Side-chain changes in a nanobody modelled against a DUF3168 protein

The target is a DUF3168 domain-containing protein from Sphingomonadaceae.

Target sequence: MIAQAPIVARLLAAGFNHAEGVLEFAGLSEAPRVSPALFVVPERESAGANTLGAGAVDQKITEIFNVVVVVRTERRPGAVNEALGEAIGAVETALAGWMHPDASSHCQIAGGRLLSTDGQRVAWAMSFSVSRHFRKVSQ

Starting nanobody, numbered sequentially along the chain: EVQLVESGGGLVQPGGSLRLSCAASGGSIRTSWVGWFRQAPGKEREFVAAIHAGLSSRAYADSVKGRFTISADNSKNTAYLQMNSLKPEDTAVYYCAKNDFFGPPDWGQGTLVTVSS

A model of the two together, with the target as the first chain:
Amino acid sequence: MIAQAPIVARLLAAGFNHAEGVLEFAGLSEAPRVSPALFVVPERESAGANTLGAGAVDQKITEIFNVVVVVRTERRPGAVNEALGEAIGAVETALAGWMHPDASSHCQIAGGRLLSTDGQRVAWAMSFSVSRHFRKVSQ
Amino acid sequence: EVQLVESGGGLVQPGGSLRLSCAASGGSIRTSWVGWFRQAPGKEREFVAAIHAGLSSRAYADSVKGRFTISADNSKNTAYLQMNSLKPEDTAVYYCAKNDFFGPPDWGQGTLVTVSS
Repeated sequence: MIAQAPIVARLLAAGFNHAEGVLEFAGLSEAPRVSPALFVVPERESAGANTLGAGAVDQKITEIFNVVVVVRTERRPGAVNEALGEAIGAVETALAGWMHPDASSHCQIAGGRLLSTDGQRVAWAMSFSVSRHFRKVSQ
Repeated sequence: EVQLVESGGGLVQPGGSLRLSCAASGGSIRTSWVGWFRQAPGKEREFVAAIHAGLSSRAYADSVKGRFTISADNSKNTAYLQMNSLKPEDTAVYYCAKNDFFGPPDWGQGTLVTVSS
């Protein structure tokens, strides 16, 4: 699985004031005070077919991770949707086409979905994919 | 109001297995991190494992990787921790926690796990 720290660092370098990995958030994190707040969450890996035989391995590994965008506003109700749209765009600009140090492909947008809302706060999951190769010659 | 009820703790010999349950009420586990922390006597509470069913994401502490498996049943609003190959150092009170992205964590009351000959 690719490391989360470079993803967090990329998001902070893009100008976000809050980005953290899943272990920091899954612990005893308080509710974010900063808006937008970003959380890097791994999802899964899947392996493509082995292209070698006779005990040798060369497989493309596709990795999916999420950036959860949390937005809140104290303004009128529609302002949260505008702030969400701006944050989504900024995350796309930061990550789409970016090369993670552990990856063999550029980061690609894989989707997005609403996680939750209470009208003034929205949590939105942005999915991204990267690929890497696992290669082992026959012993 | 969110309430978390842990169950499944007990006494087990080294190498044995236990399954902990965390039944949630007053809020869905599908949109939250639900996880397990443990606290041994005289030590600080430490992270064990967490799951976010809505994001299909799982995280484990290095000390439990390969031995513990976290899962969720959204229809029962319950998270499970399957603990295999238990060691004396796994002895602790295990706490369930639920943490959405909006508020502070909710905590259960804890269930005691003792691993001893």

Structures and outcomes alike are computed rather than measured, with each effect inferred by comparing predicted interfaces.

1. The first candidate combines p.Trp33Leu in CDR1 with p.Gly54Lys and p.Leu55Gly in CDR2, and is predicted to be strongly deleterious against the starting design, which remains the baseline. Originally, Trp33 rests on target Val22, Phe25 and Val41, the Gly54 backbone hydrogen-bonds to target Arg113, and Leu55 lies against target Val41, Asn66, Val68 and Leu115. The candidate cannot be placed reliably. Removing so much hydrophobic surface is a plausible cause, though the changes cannot be separated.

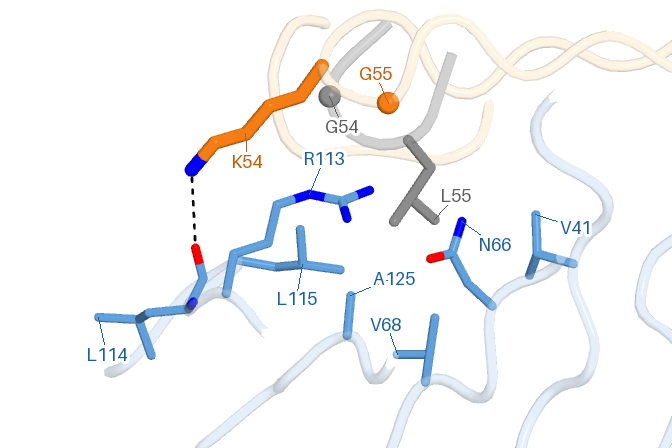
The p.Leu55Gly and p.Gly54Lys sites near target Val41, Val68, Arg113 and Leu115, with old side chains gray, new ones orange and target residues blue. In every panel, a dashed line is a polar contact in that particular model; the text goes by what most predictions agree on, which may be fewer bonds.

2. With p.Leu55Thr and p.Ser56His in CDR2, the candidate ranks worse and is dropped. Thr55 leaves the leucine's patch and only grazes target Arg113, while His56 loses the serine's contact with target Glu43. The nanobody shifts, and the Gly54 hydrogen bond disappears. Threonine may be too short and polar to anchor the loop.

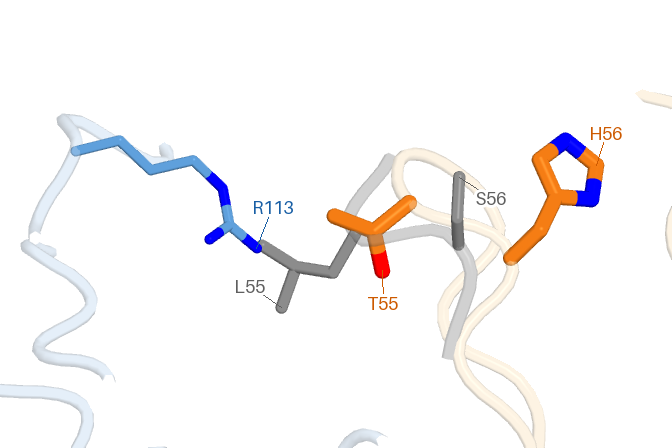
The p.Leu55Thr and p.Ser56His changes near target Arg113, with the old binder laid onto the new pose.

3. On its own, p.Gly54Ala is predicted to be neutral and is not retained. Alanine brushes target Arg113 and Leu115 without the backbone hydrogen bond, suggesting that this bond contributes little.

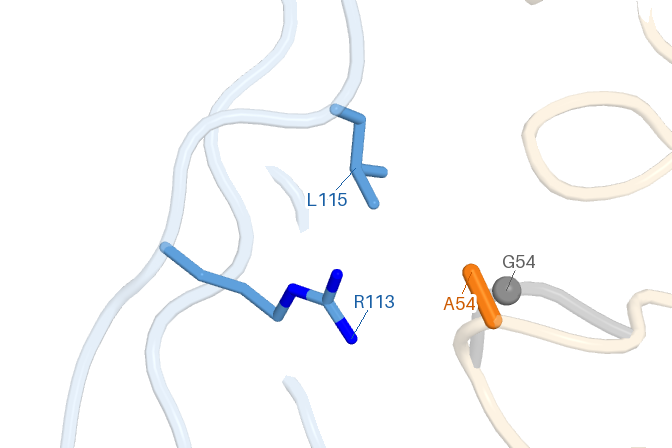
The p.Gly54Ala change beside target Arg113 and Leu115.

4. A larger substitution, p.Gly54Tyr, comes out level in the prediction, so the baseline stands. Tyr54 keeps the hydrogen bond and lies against target Arg113 and Leu115, and binder Phe101 also reaches Leu115. There is apparently room for a ring here, but no reward for it.

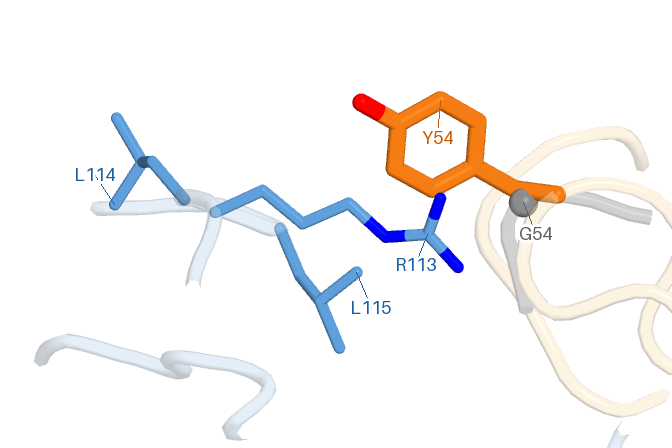
The p.Gly54Tyr change beside target Arg113, Leu114 and Leu115.

5. In CDR3, p.Phe102Arg ranks far worse and is discarded. Phe102 sits among target Val70, Ser116, Thr117, Arg121, Val122 and Ala123, with its backbone hydrogen-bonded to Arg121. With arginine, no dependable binding pose emerges. A flexible, charged side chain probably suits this partly hydrophobic site poorly, especially beside another arginine.

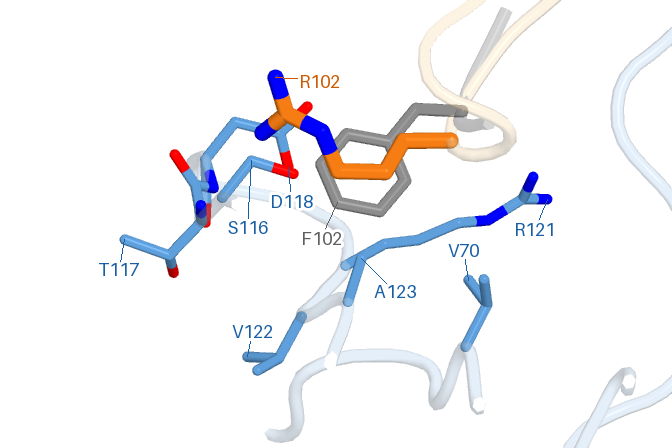
The p.Phe102Arg site with target Val70, Ser116, Arg121 and Ala123.

6. Together, p.Leu55Arg and p.Ser56Leu in CDR2 and p.Phe101Leu in CDR3 are predicted to be very harmful, and none is kept. In the baseline, Phe101 covers target Phe25, Phe39, Val68 and Val70. The candidate shrinks this side chain, puts a charge at Leu55's mostly nonpolar site and a hydrophobic group by target Glu43. Its placement is too uncertain to apportion the damage.

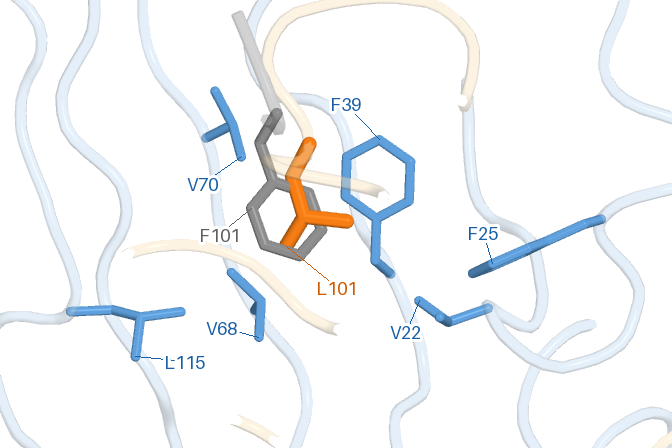
The p.Phe101Leu site with target Phe25, Phe39, Val68 and Val70.

7. The CDR3 change p.Asn99Lys is predicted to be beneficial and enters the baseline. Asparagine contacts only target Phe25, whereas lysine extends to Leu28 and Ser29 as well. No salt bridge appears, so the gain may come from its long aliphatic stem. Elsewhere, binder Thr31 meets target Ser116 and binder His52 and Phe101 meet target Leu115, while framework Phe37 leaves target Gly27.

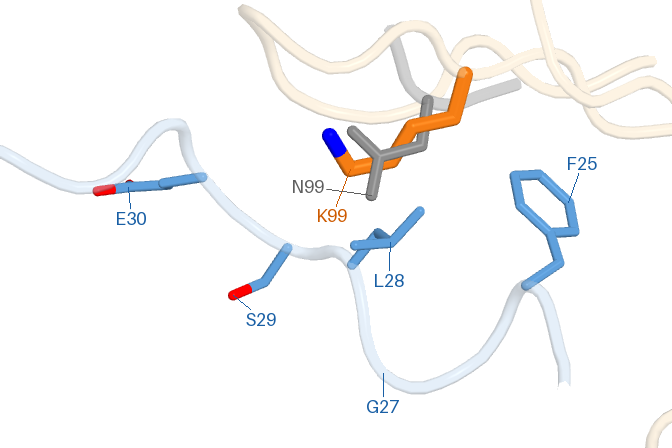
The p.Asn99Lys change with target Phe25, Leu28 and Ser29.

8. Also in CDR3, p.Pro104Gly is predicted to be harmless but no help, and proline stays. Neither residue touches the target consistently. The new Thr31 and His52 contacts vanish without penalty, which suggests that they are incidental.

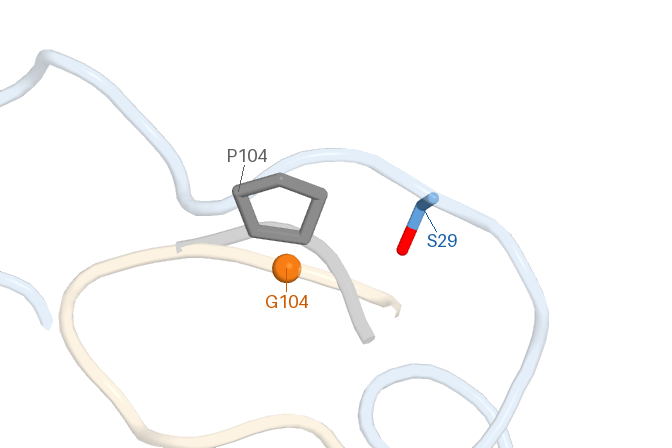
The p.Pro104Gly change near target Ser29.

9. The candidate pairing p.Trp33Phe with p.Ser56Arg comes out ahead in the prediction and becomes the baseline. Phe33 preserves the tryptophan's contacts with target Val22, Phe25 and Val41 and adds Leu28, while framework Phe47 gains target Phe25. Arg56 forms a salt bridge with target Glu43, which serine only touched. Better ring fit and charge pairing could each contribute, but neither is tested alone.

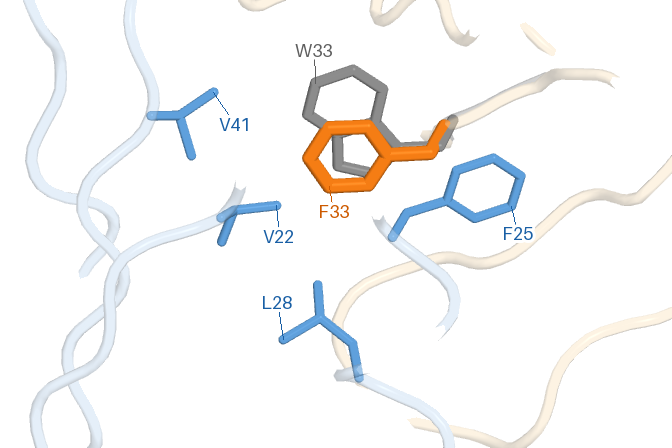
The p.Trp33Phe change among target Val22, Phe25, Leu28 and Val41.

10. The CDR2 changes p.Gly54Ala, p.Ser57Tyr and p.Ala59Lys together rank better and are carried forward. Ala54 retains the backbone hydrogen bond to target Arg113. Tyr57 trades the serine's hydrogen bond to the target Pro42 backbone for packing against Val41 and Pro42, and Lys59 settles on target Leu23, which alanine hardly reached. Binder Arg56 now lies near the like charge of target Arg44. Since Ala54 was neutral earlier, the added surface at 57 and 59 is the likelier explanation.

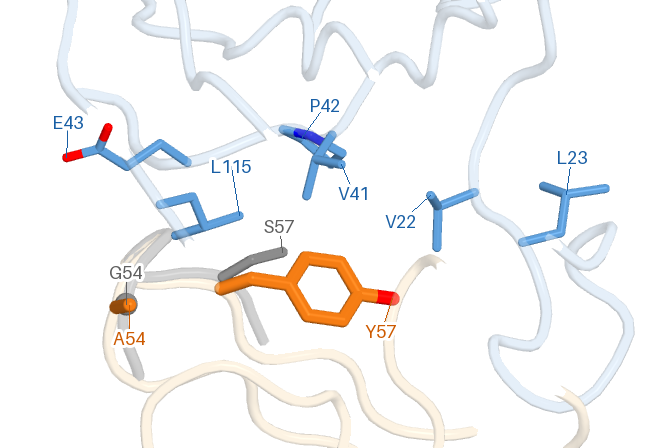
The p.Ser57Tyr and p.Gly54Ala changes with target Val41, Pro42 and Leu115.

11. Combining p.Ala53Ser and p.Tyr57Ser in CDR2 with p.Pro104Gly is predicted to be deleterious, and the baseline holds. Position 53 has no stable contact either way. Ser57 recovers its hydrogen bond to target Pro42 but gives up the ring's packing. Pro104 now rests on target Glu30, a contact glycine forfeits, and framework Trp107 leaves target Ala26. The result fits a preference for tyrosine at 57 without isolating it.

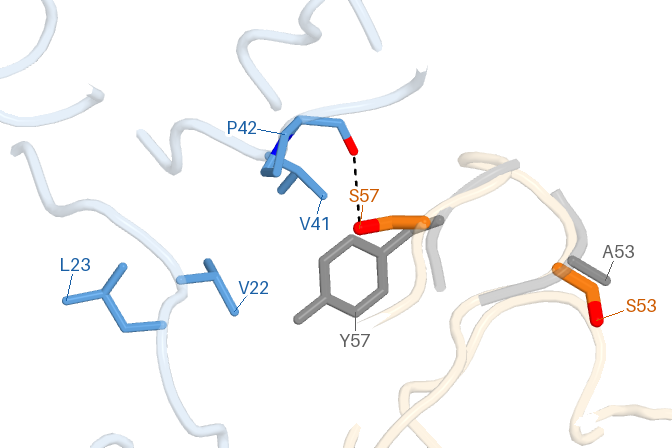
The p.Tyr57Ser and p.Ala53Ser changes near target Val41 and Pro42.

12. With p.Val34Phe in CDR1, p.Tyr57Phe and p.Phe102Gln, the candidate comes out far behind in the prediction and is dropped. Phe34 loses the valine's marginal contact with target Phe25, and Phe57 keeps the tyrosine's partners while adding target Val22. Gln102 still hydrogen-bonds to target Arg121 but abandons the phenylalanine's pocket, touching target Phe39 and bonding to the backbone of target Pro32 and Val34. These polar contacts probably cannot replace a buried ring.

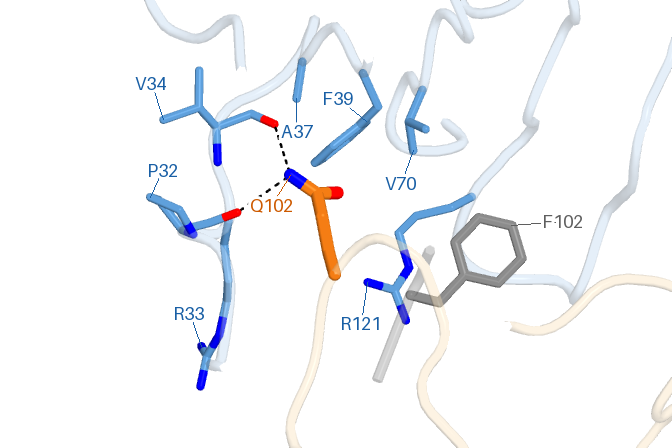
The p.Phe102Gln change with target Pro32, Val34, Phe39, Val70 and Arg121.

13. The pair p.Leu55Ile and p.Phe102Tyr ranks far worse and is not kept. Ile55 loses target Val68. Tyr102 retains only target Val70, Asp118 and Arg121, and lacks the phenylalanine's backbone hydrogen bonds to target Ala31 and Arg121. Although both changes are conservative, earlier branching or an added hydroxyl may be enough to spoil a close fit.

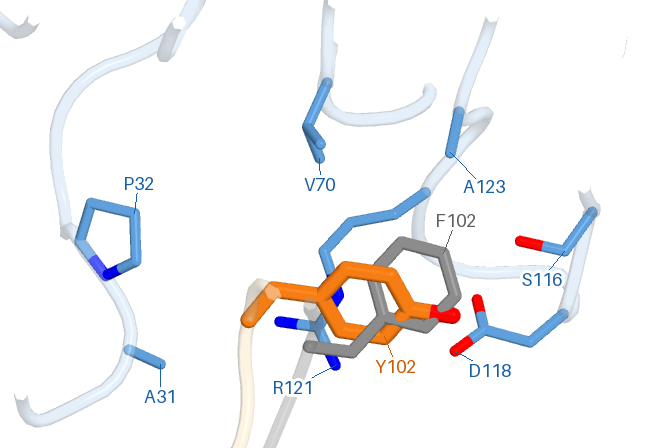
The p.Phe102Tyr change with target Ala31, Val70, Asp118 and Arg121.

14. Introducing p.Thr31Lys in CDR1 and p.Gly103Leu in CDR3 is predicted to be very harmful, leaving the baseline in place. Lys31 keeps target Ser116 and adds packing and a hydrogen bond at target Leu115. Position 103 stays peripheral, skimming target Ala31 instead of Glu30. Framework Phe47 and Trp107 lose target Phe25 and Ala26, respectively, but the contacts hardly explain so large a decline. Glycine may permit a backbone conformation that its neighbour Phe102 needs.

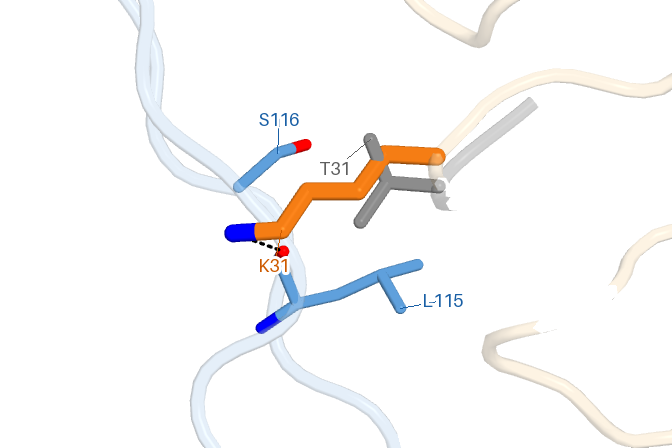
The p.Thr31Lys change beside target Leu115 and Ser116.

15. The candidate with p.Leu55Phe and the CDR3 change p.Lys98Arg is predicted to be strongly deleterious and is set aside. Phe55 keeps the leucine's partners and adds target Ala125, while Arg98, like lysine, scarcely meets target Phe25. However, binder Arg56 and Tyr57 lose packing on target Glu43 and Val41, respectively. The larger ring may displace its neighbours, though an effect of Arg98 cannot be excluded.

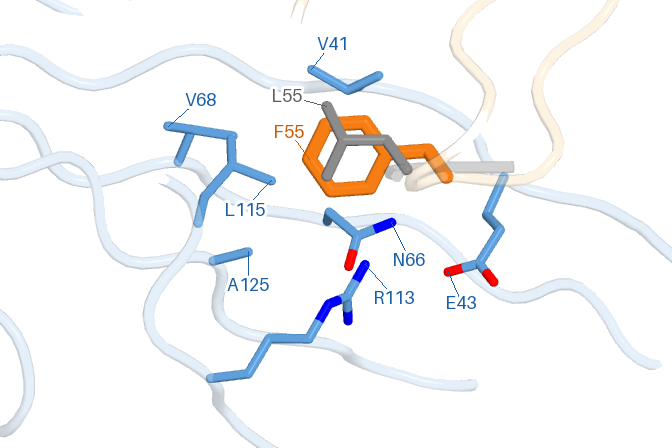
The p.Leu55Phe change with target Val41, Val68, Leu115 and Ala125.

16. Together, p.Tyr57Asp, p.Lys59Thr and the CDR3 change p.Pro105Asn rank far worse and are discarded. Asp57 keeps target Val41 but loses Pro42, Thr59 still touches target Leu23, and Asn105 loses the proline's faint contact with target Ala26. The pose shifts, taking framework Phe37 and Phe47 off target Phe25. A carboxylate is plausibly a poor substitute for a ring on this nonpolar surface.

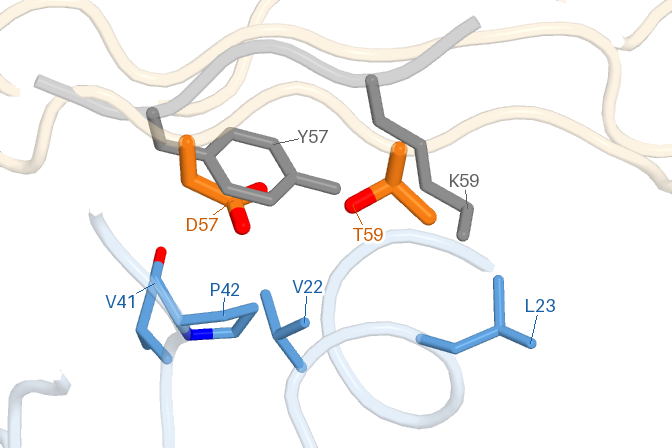
The p.Tyr57Asp and p.Lys59Thr changes with target Leu23, Val41 and Pro42.

17. With p.Leu55Phe, p.Phe102Leu and p.Pro104Ser, the candidate falls far behind in the prediction and is not adopted. Phe55 again reaches target Ala125, and binder Arg56 again loses packing on target Glu43. Leu102 preserves much of the ring's site but misses target Val122 and the backbone bond to Ala31. Ser104 hydrogen-bonds to target Glu30, where proline packed. Hydrophobicity alone seems insufficient at 55 or 102, or both.

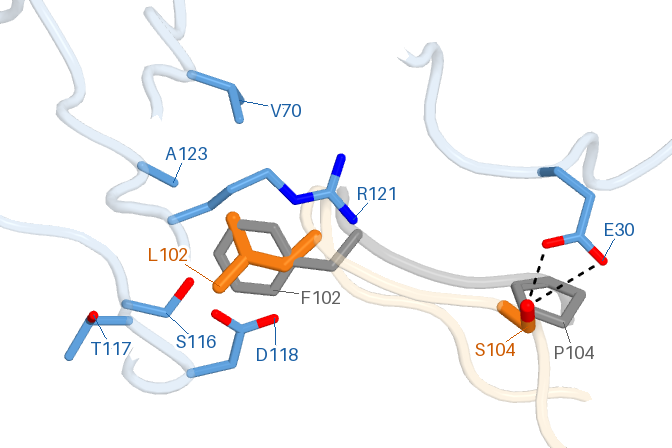
The p.Phe102Leu and p.Pro104Ser changes with target Glu30, Val70, Arg121 and Ala123.

18. The changes p.Val34Met and p.Leu55Asn are predicted to be very harmful, and the baseline is unchanged. Met34 lacks the valine's slight contact with target Phe25. Asn55 keeps target Val41 and hydrogen-bonds to Asn66, but relinquishes Val68 and Leu115, and binder Phe33 loses Val41. The polar bond probably does not repay the lost hydrophobic packing.

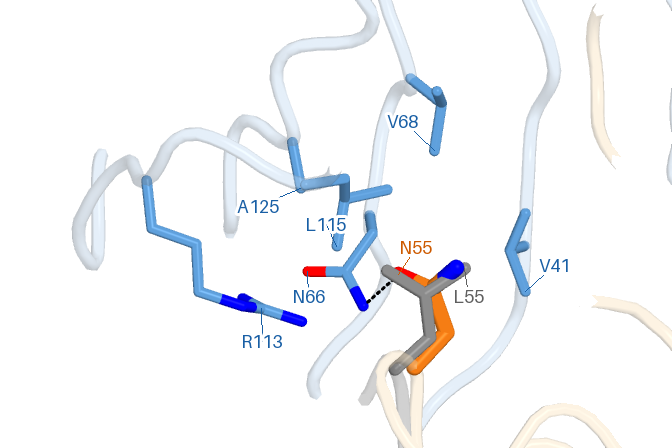
The p.Leu55Asn change with target Val41, Asn66, Val68 and Leu115.

The best design is candidate 10, which carries p.Trp33Phe, p.Gly54Ala, p.Ser56Arg, p.Ser57Tyr, p.Ala59Lys and p.Asn99Lys. It ranks far better than the starting nanobody, and its interface is predicted with confidence.

Final sequence: EVQLVESGGGLVQPGGSLRLSCAASGGSIRTSFVGWFRQAPGKEREFVAAIHAALRYRKYADSVKGRFTISADNSKNTAYLQMNSLKPEDTAVYYCAKKDFFGPPDWGQGTLVTVSS

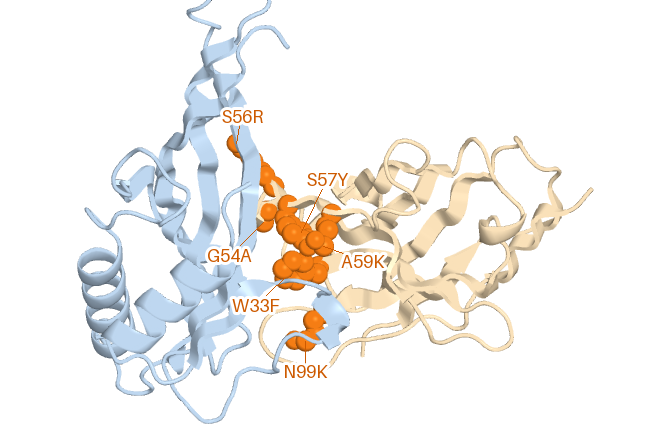
The whole final complex, with the target pale blue, the binder pale orange and side chains that differ from the start as orange spheres.

The predictions favor closely fitted hydrophobic side chains at the centre of this interface. These are binder Phe102 in the target site around Val70 and Ala123, Leu55 against target Val41, Val68 and Leu115, and Phe101 over target Phe39, Val68 and Val70. Every candidate altering one of them ranks worse, although only p.Phe102Arg is tested alone. Target Phe25 and Leu28 appear best served by an aromatic ring at binder position 33 and a long lysine at 99, with framework Phe37 and Phe47 also covering Phe25.

Around this core, the predictions favor arginine at 56 opposite target Glu43, tyrosine at 57 over target Val41 and Pro42, and lysine at 59 against target Leu23, each supported only in combination. Position 54 tolerates glycine, alanine or tyrosine. The predictions argue against charged, polar or differently shaped residues at 55 and 102, against trading nonpolar packing for a hydrogen bond, and, less certainly, against replacing Gly103 with a bulky residue.